# Mutating a minibinder against a Bacillaceae thioredoxin family protein

Target, a thioredoxin family protein (possibly one domain of it): MRLLKFETATCPKCPVVSNFLMQQDVPFETVDAKEDSKTAQSFQIMSVPTTILLDDENKEIARSTGVNPKELMQIIHTYQKGESSHV

Starting minibinder, 92 residues: PEEEEPLAGDLSSPEARRLHAFALRVARKDPSAKEMLRAVIRALRAGKDEAPIDEDRYSPDVLNVYLMMMAFAMKHGSRRAIRLARRVIAEA

In silico complex, binder last:
């Protein structure tokens, strides 16, 4: 599973979500919705930040918009369960 | 006295210590962090999993404290999050 976070260069709330994901030790990839508008359109991104959880086939499992602790924690828990770490 | 609760207090875990330090630093610089934390305390006491905050009213740092505090409540329980939030309010 992979996390995508859609952002723009001037988005003041986007670093908030990035910092939160780093604090939870969850890796994520960023997509600049202006620079890669095609990807943003394919995921129907209407606002930033938007955090999307993808399966191994790049299908959307879940998403969260803005600074929403409930949605973000559900995404994080789903990601962590899918990684099933035991090292 | 109680068994383990006083010794395992609010700052017993690395996550609680990091949240406390960051929230305190933010609250000392931005008074609106205390208002946000009071709203968080009210929501958690009412058994809610979100507080009625306006994302556009708060700075990025205050919003980060909000996320961290709510995540902490979901992971470690609302009572511990309330105590930690109260500690930050009192110390700032």
């Amino acid at each position: 599973m992979r996390l995508l976070k859609f952002e723009t260069a001037t988005c003041p709330k986007c670093p908030v979500v990035s910092n939160f994901l780093m604090q939870q030790d969850v890796p994520f990839e960023t997509v600049d919705a202006k620079e890669d508008s095609k990807t943003a359109q394919s995921f129907q991104i209407m606002s930033v930040p938007t955090t999307i959880l993808l399966d191994d086939e790049n299908k959307e499992i879940a998403r969260s918009t803005g600074v929403n602790p409930k949605e973000l924690m559900q995404i994080i828990h789903t990601y962590q369960k899918g990684e099933s770490s035991h090292v | 006295p109680e068994e383990e609760e006083p010794l395992a207090g609010d700052l017993s875990s690395p996550e609680a210590r990091r949240l406390h330090a960051f929230a305190l630093r933010v609250a000392r610089k931005d008074p609106s962090a205390k208002e946000m934390l009071r709203a968080v305390i009210r929501a958690l006491r009412a058994g809610k999993d979100e507080a009625p905050i306006d994302e556009d009213r708060y700075s990025p740092d205050v919003l980060n404290v909000y996320l961290m505090m709510m995540a902490f409540a979901m992971k470690h329980g609302s009572r511990r999050a309330i105590r930690l939030a109260r500690r930050v309010i009192a110390e700032a």

The site centered on a nonpolar patch of target V16, F20, V67, P69, L72 and M73, bordered by K13, Q23, Q24 and K70. Binder helix 3 lay against it, while acidic binder loop residues paired with the lysines. All structures and binding changes were computed, not measured.

## Mutant 1: L to W at position 67, M to L at position 70

Binder L67 touched target F20, V67, P69 and L72, and binder M70 also touched P69. Predicted affinity fell sharply from the start, which remained the working design. No reliable pose emerged. Tryptophan may have been too bulky, though neither mutation was tested alone.

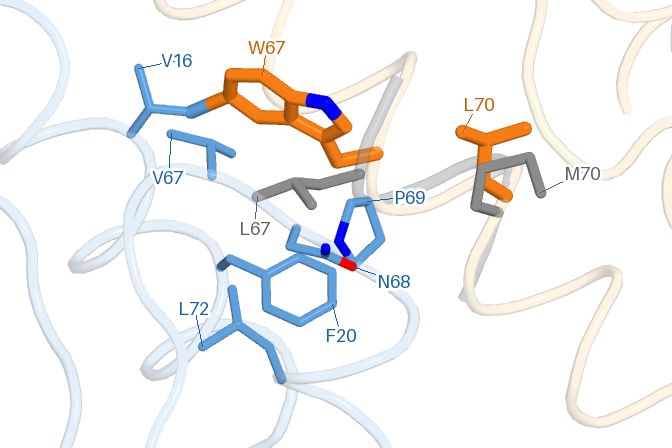
L to W at 67 and M to L at 70 (old gray, new orange), with target F20, V67, P69 and L72 (blue). Dashes in these pictures mark polar contacts in a single prediction; the text goes by what most predictions agree on, which may be fewer bonds.

## Mutant 2: N to L at position 64

Binder N64 hydrogen-bonded to target Q23. The modeled complex suggested that leucine tightened binding, and this became the working design. L64 lay against target N19 and F20, so covering more of the aromatic ring probably outweighed the lost hydrogen bond.

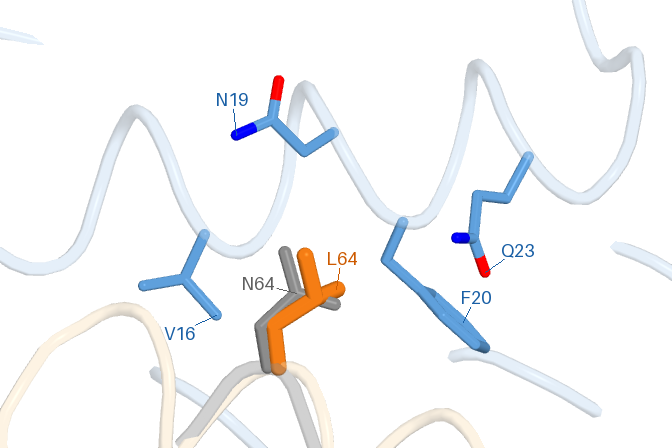
N to L at 64, with target N19, F20 and Q23.

## Mutant 3: A to L at position 71

Binder A71 sat against target F20 and M73. The mutant was predicted to be strongly affinity-lowering and was dropped. L71 kept those neighbors and reached target Q24, while binder M74 lost target K70. The larger side chain may have wedged helix 3 away.

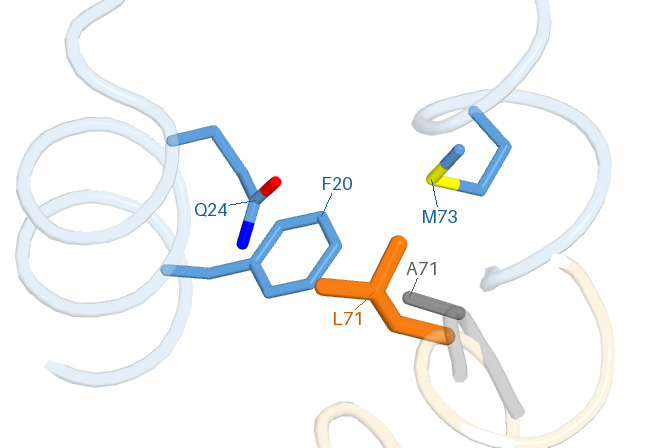
A to L at 71, with target F20, Q24 and M73.

## Mutant 4: L to Y at position 63, L to I at position 64

Binder L63 contacted target K13, V16 and V67, and binder L64 contacted target N19 and F20. Computed affinity decreased greatly, so both leucines stayed. The binder could not be placed with confidence. Tyrosine's bulk or isoleucine's branching near the backbone could have disturbed the fit.

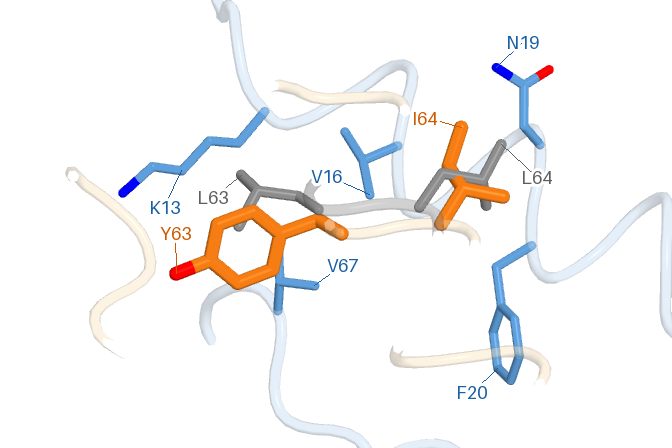
L to Y at 63 and L to I at 64, with target V16, N19, F20 and V67.

## Mutant 5: P to D at position 6

Binder P6, in a loop, had no consistent target contact. The model suggested essentially unchanged binding, and proline was retained. Aspartate did not engage the target either, which probably explained the indifference.

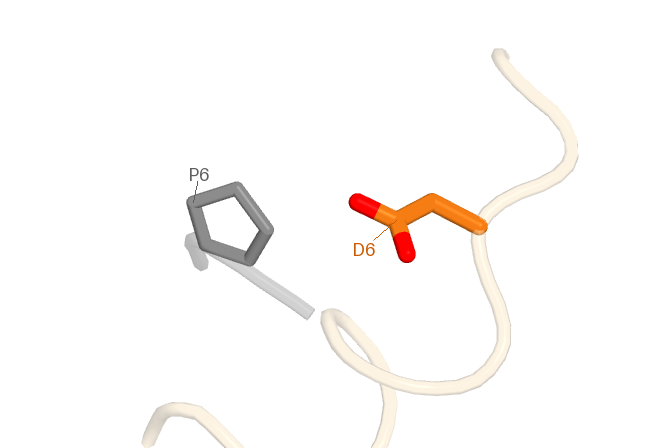
P to D at 6, with the old binder overlaid on the new pose and no target residue close enough to draw.

## Mutant 6: A to M at position 71

Binder A71 faced target F20 and M73. The mutation was predicted to be strongly affinity-lowering and was discarded. M71 added target Q24, and binder M74 again lost target K70. Even flexible methionine behaved like leucine, suggesting room for only a small side chain.

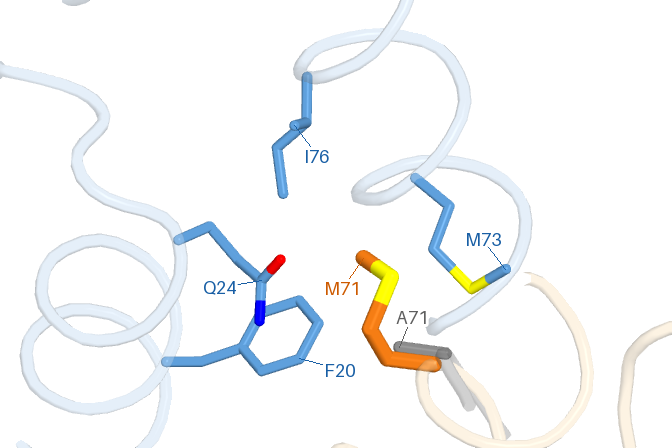
A to M at 71, with target F20, Q24, M73 and I76.

## Mutant 7: E to T at position 55, A to G at position 73

Binder loop residue E55 formed a salt bridge with target K13 and a hydrogen bond to the target V67 backbone. Binder A73, in helix 3, had no lasting target contact. Predicted affinity increased, and both mutations entered the working design.

T55 hydrogen-bonded to target K13, while G73 stayed off the interface. Binder D49 gained a backbone-to-backbone hydrogen bond with target K70, binder E50 settled against target P69, and binder M74 lost target K70. The loop may have seated better, but this pair alone could not show which mutation was responsible.

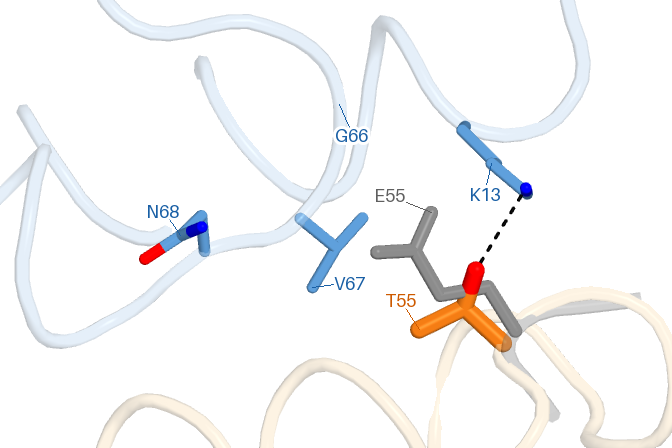
E to T at 55, with target K13 and V67.

## Mutant 8: L to M at position 63, M to Q at position 70

Binder L63 rested on target V16 and V67, and binder M70 on target P69. The modeled complex suggested looser binding, and neither mutation was kept. M63 held only V16, while Q70 still met P69. The loop's contacts rearranged, losing the hydrogen bonds from binder D49 to the target K70 backbone and from binder E50 to target N68. New contacts with target K70 apparently did not offset this or the thinner nonpolar packing.

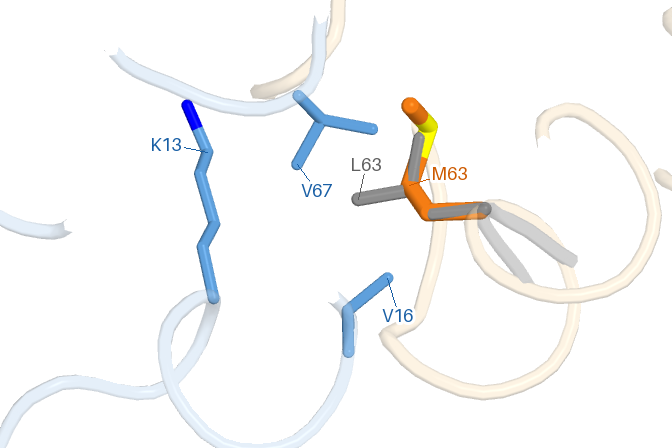
L to M at 63, with target K13, V16 and V67.

## Mutant 9: T to E at position 55

Binder T55 hydrogen-bonded to target K13. The reversion was predicted to be affinity-preserving, and the working design kept threonine. E55 recovered its salt bridge to target K13 and its bond to the target V67 backbone. Since either residue served, binder G73 probably accounted for the gain in mutant 7, by an indirect route the contacts did not reveal.

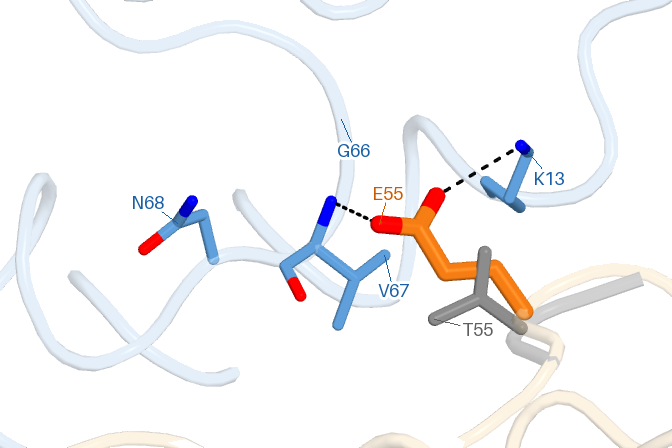
T to E at 55, with target K13, G66 and V67.

## Mutant 10: L to D at position 67, A to G at position 71

Binder L67 and A71 together covered target F20, V67, P69, L72 and M73. Predicted affinity dropped steeply, and the pair was rejected. There was no dependable pose to inspect. Burying a charge in this patch would likely be costly, and glycine could also have removed packing or loosened the helix.

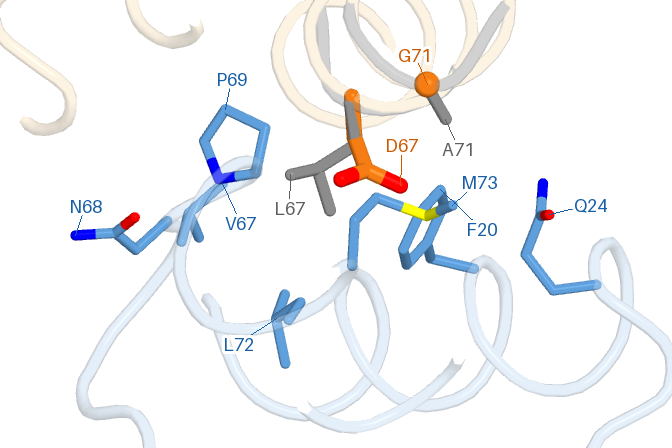
L to D at 67 and A to G at 71, overlaid on the earlier design's pose, with target F20, P69, L72 and M73.

## Mutant 11: M to I at position 68, K to G at position 75

Binder M68 touched target Q23, while binder K75 hydrogen-bonded to target Q24 and leaned on target M73. The model suggested about the same binding, so the working design stood. I68 touched target F20 as well as Q23, and G75 lost the lysine's contacts. Either those mattered little or the added packing compensated.

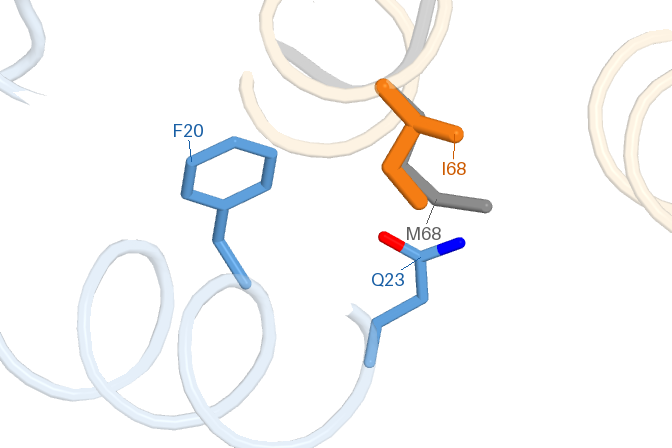
M to I at 68, with target F20 and Q23.

## Mutant 12: L to I at position 67, M to H at position 68

Binder L67 sat among target F20, V67, P69 and L72, with binder M68 beside target Q23. The pair was predicted to be affinity-lowering and was set aside. I67 no longer reached L72. H68 added contact with F20 and a hydrogen bond to Q23, and binder L64 gained target V16. Isoleucine's shorter reach was a plausible cause, though partly burying histidine may have contributed.

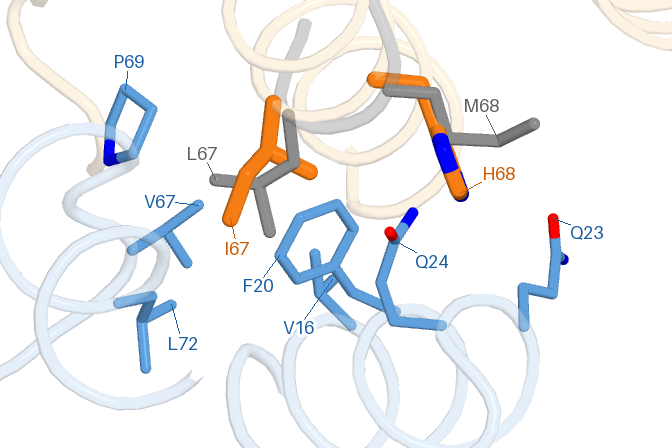
L to I at 67 and M to H at 68, with target F20, Q23 and L72.

## Mutant 13: L to Y at position 64, Y to F at position 66

Binder L64 met target N19 and F20, and binder Y66 met target P69. Computed affinity decreased, leaving the working design unchanged. Y64 added target V16 and F66 added target V67, but binder D49 lost its backbone bond to target K70, and binder E50 lost target N68 and P69. The extra helix contacts may have come at the loop's expense.

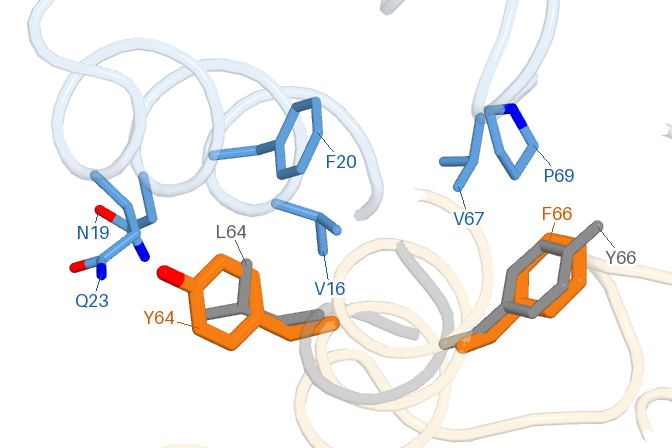
L to Y at 64 and Y to F at 66, with target V16, F20, V67 and P69.

## Mutant 14: E to D at position 50, L to F at position 67

Binder E50 hydrogen-bonded to target N68 and touched target P69, while binder L67 occupied the nonpolar patch. The modeled complex suggested much looser binding, and both mutations were dropped. F67 additionally reached target V17 and N68, but D50 disengaged, binder D49 lost its backbone bond, and binder L63 lost target V67. Aspartate may have been too short, and the ring may have displaced the helix.

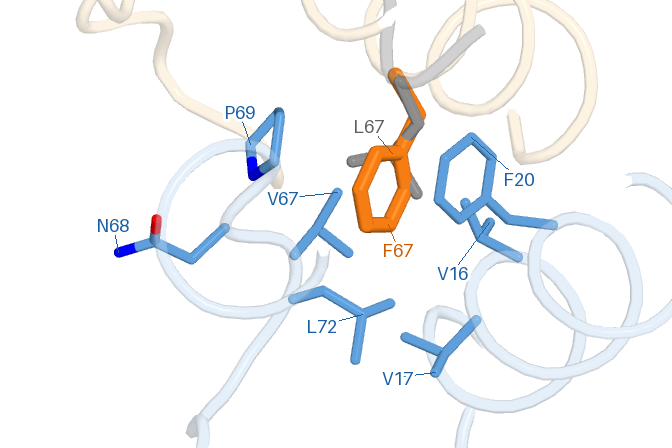
L to F at 67, with target V17, F20, N68 and L72.

## Mutant 15: Y to W at position 66, L to F at position 67

Binder Y66 and L67 shared target P69, with the leucine also touching target F20, V67 and L72. The mutant was predicted to be strongly affinity-lowering and was not kept. W66 stayed on P69, and F67 added target N68. Binder D49 traded its backbone bond with target K70 for a salt bridge, and binder E50 lost target N68 and P69. The combined bulk likely pushed the loop out of position.

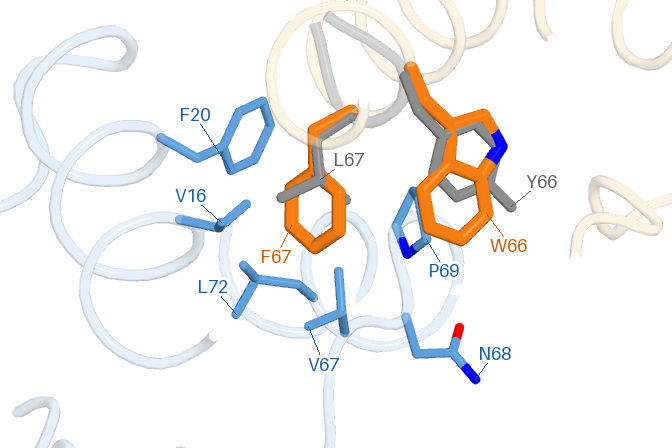
Y to W at 66 and L to F at 67, with target F20, N68 and P69.

## Mutant 16: T to R at position 55

Binder T55 shared a hydrogen bond with target K13. Predicted affinity decreased, and threonine stayed. R55 left K13 to lie against target V67 and bond to its backbone, while binder D49 and E50 lost their hydrogen bonds to the target. Repulsion between arginine and the lysine may have shifted the loop.

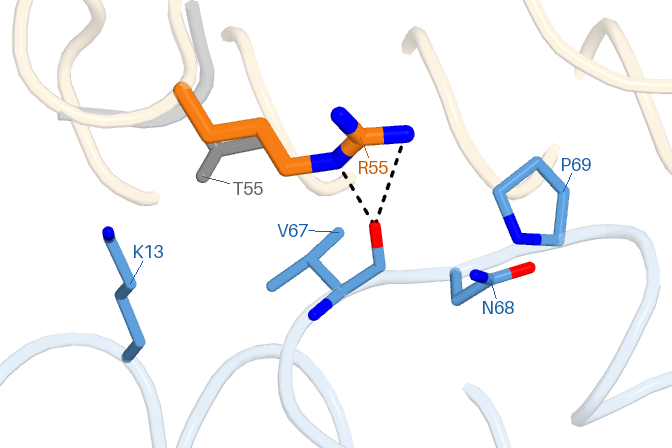
T to R at 55, with target K13, V67 and N68.

## The final design and what the target wanted

The best design was mutant 7, carrying E to T at position 55, N to L at position 64 and A to G at position 73. It was predicted to bind far better than the start, with a confidently modeled interface.

Final sequence: PEEEEPLAGDLSSPEARRLHAFALRVARKDPSAKEMLRAVIRALRAGKDEAPIDTDRYSPDVLLVYLMMMAFGMKHGSRRAIRLARRVIAEA

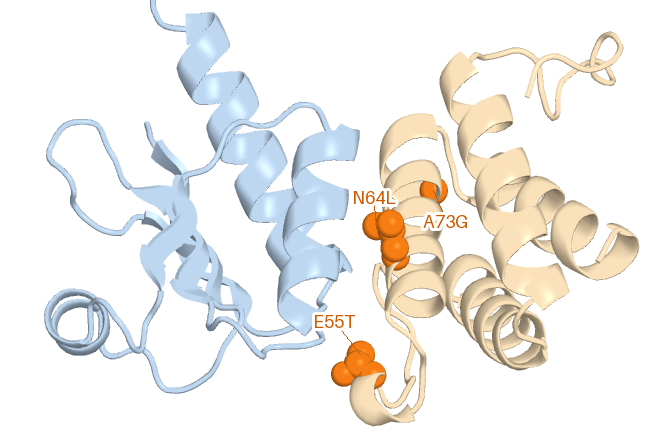
The whole final complex, with the target pale blue, the binder pale orange and side chains that differ from the start as orange spheres.

The predictions favored a closely fitting nonpolar face on binder helix 3: leucines at 63, 64 and 67, a small alanine at 71, and Y66, M70 and M74 around target P69. Leucine at 64 and alanine at 71 had the clearest support, from single mutations. Every replacement of binder L63 or L67 fared worse, though always alongside another mutation. Glycine at 73 appeared to help indirectly.

In the binder loop, they favored threonine or glutamate at 55 facing target K13, alongside the untested D56 salt bridge, with D49 and E50 hydrogen-bonded to target K70 and N68. They disfavored arginine at 55, larger residues at 71, and mutants with an aromatic, acidic or beta-branched residue at 67. Extra contacts did not improve predicted binding when the loop lost those hydrogen bonds.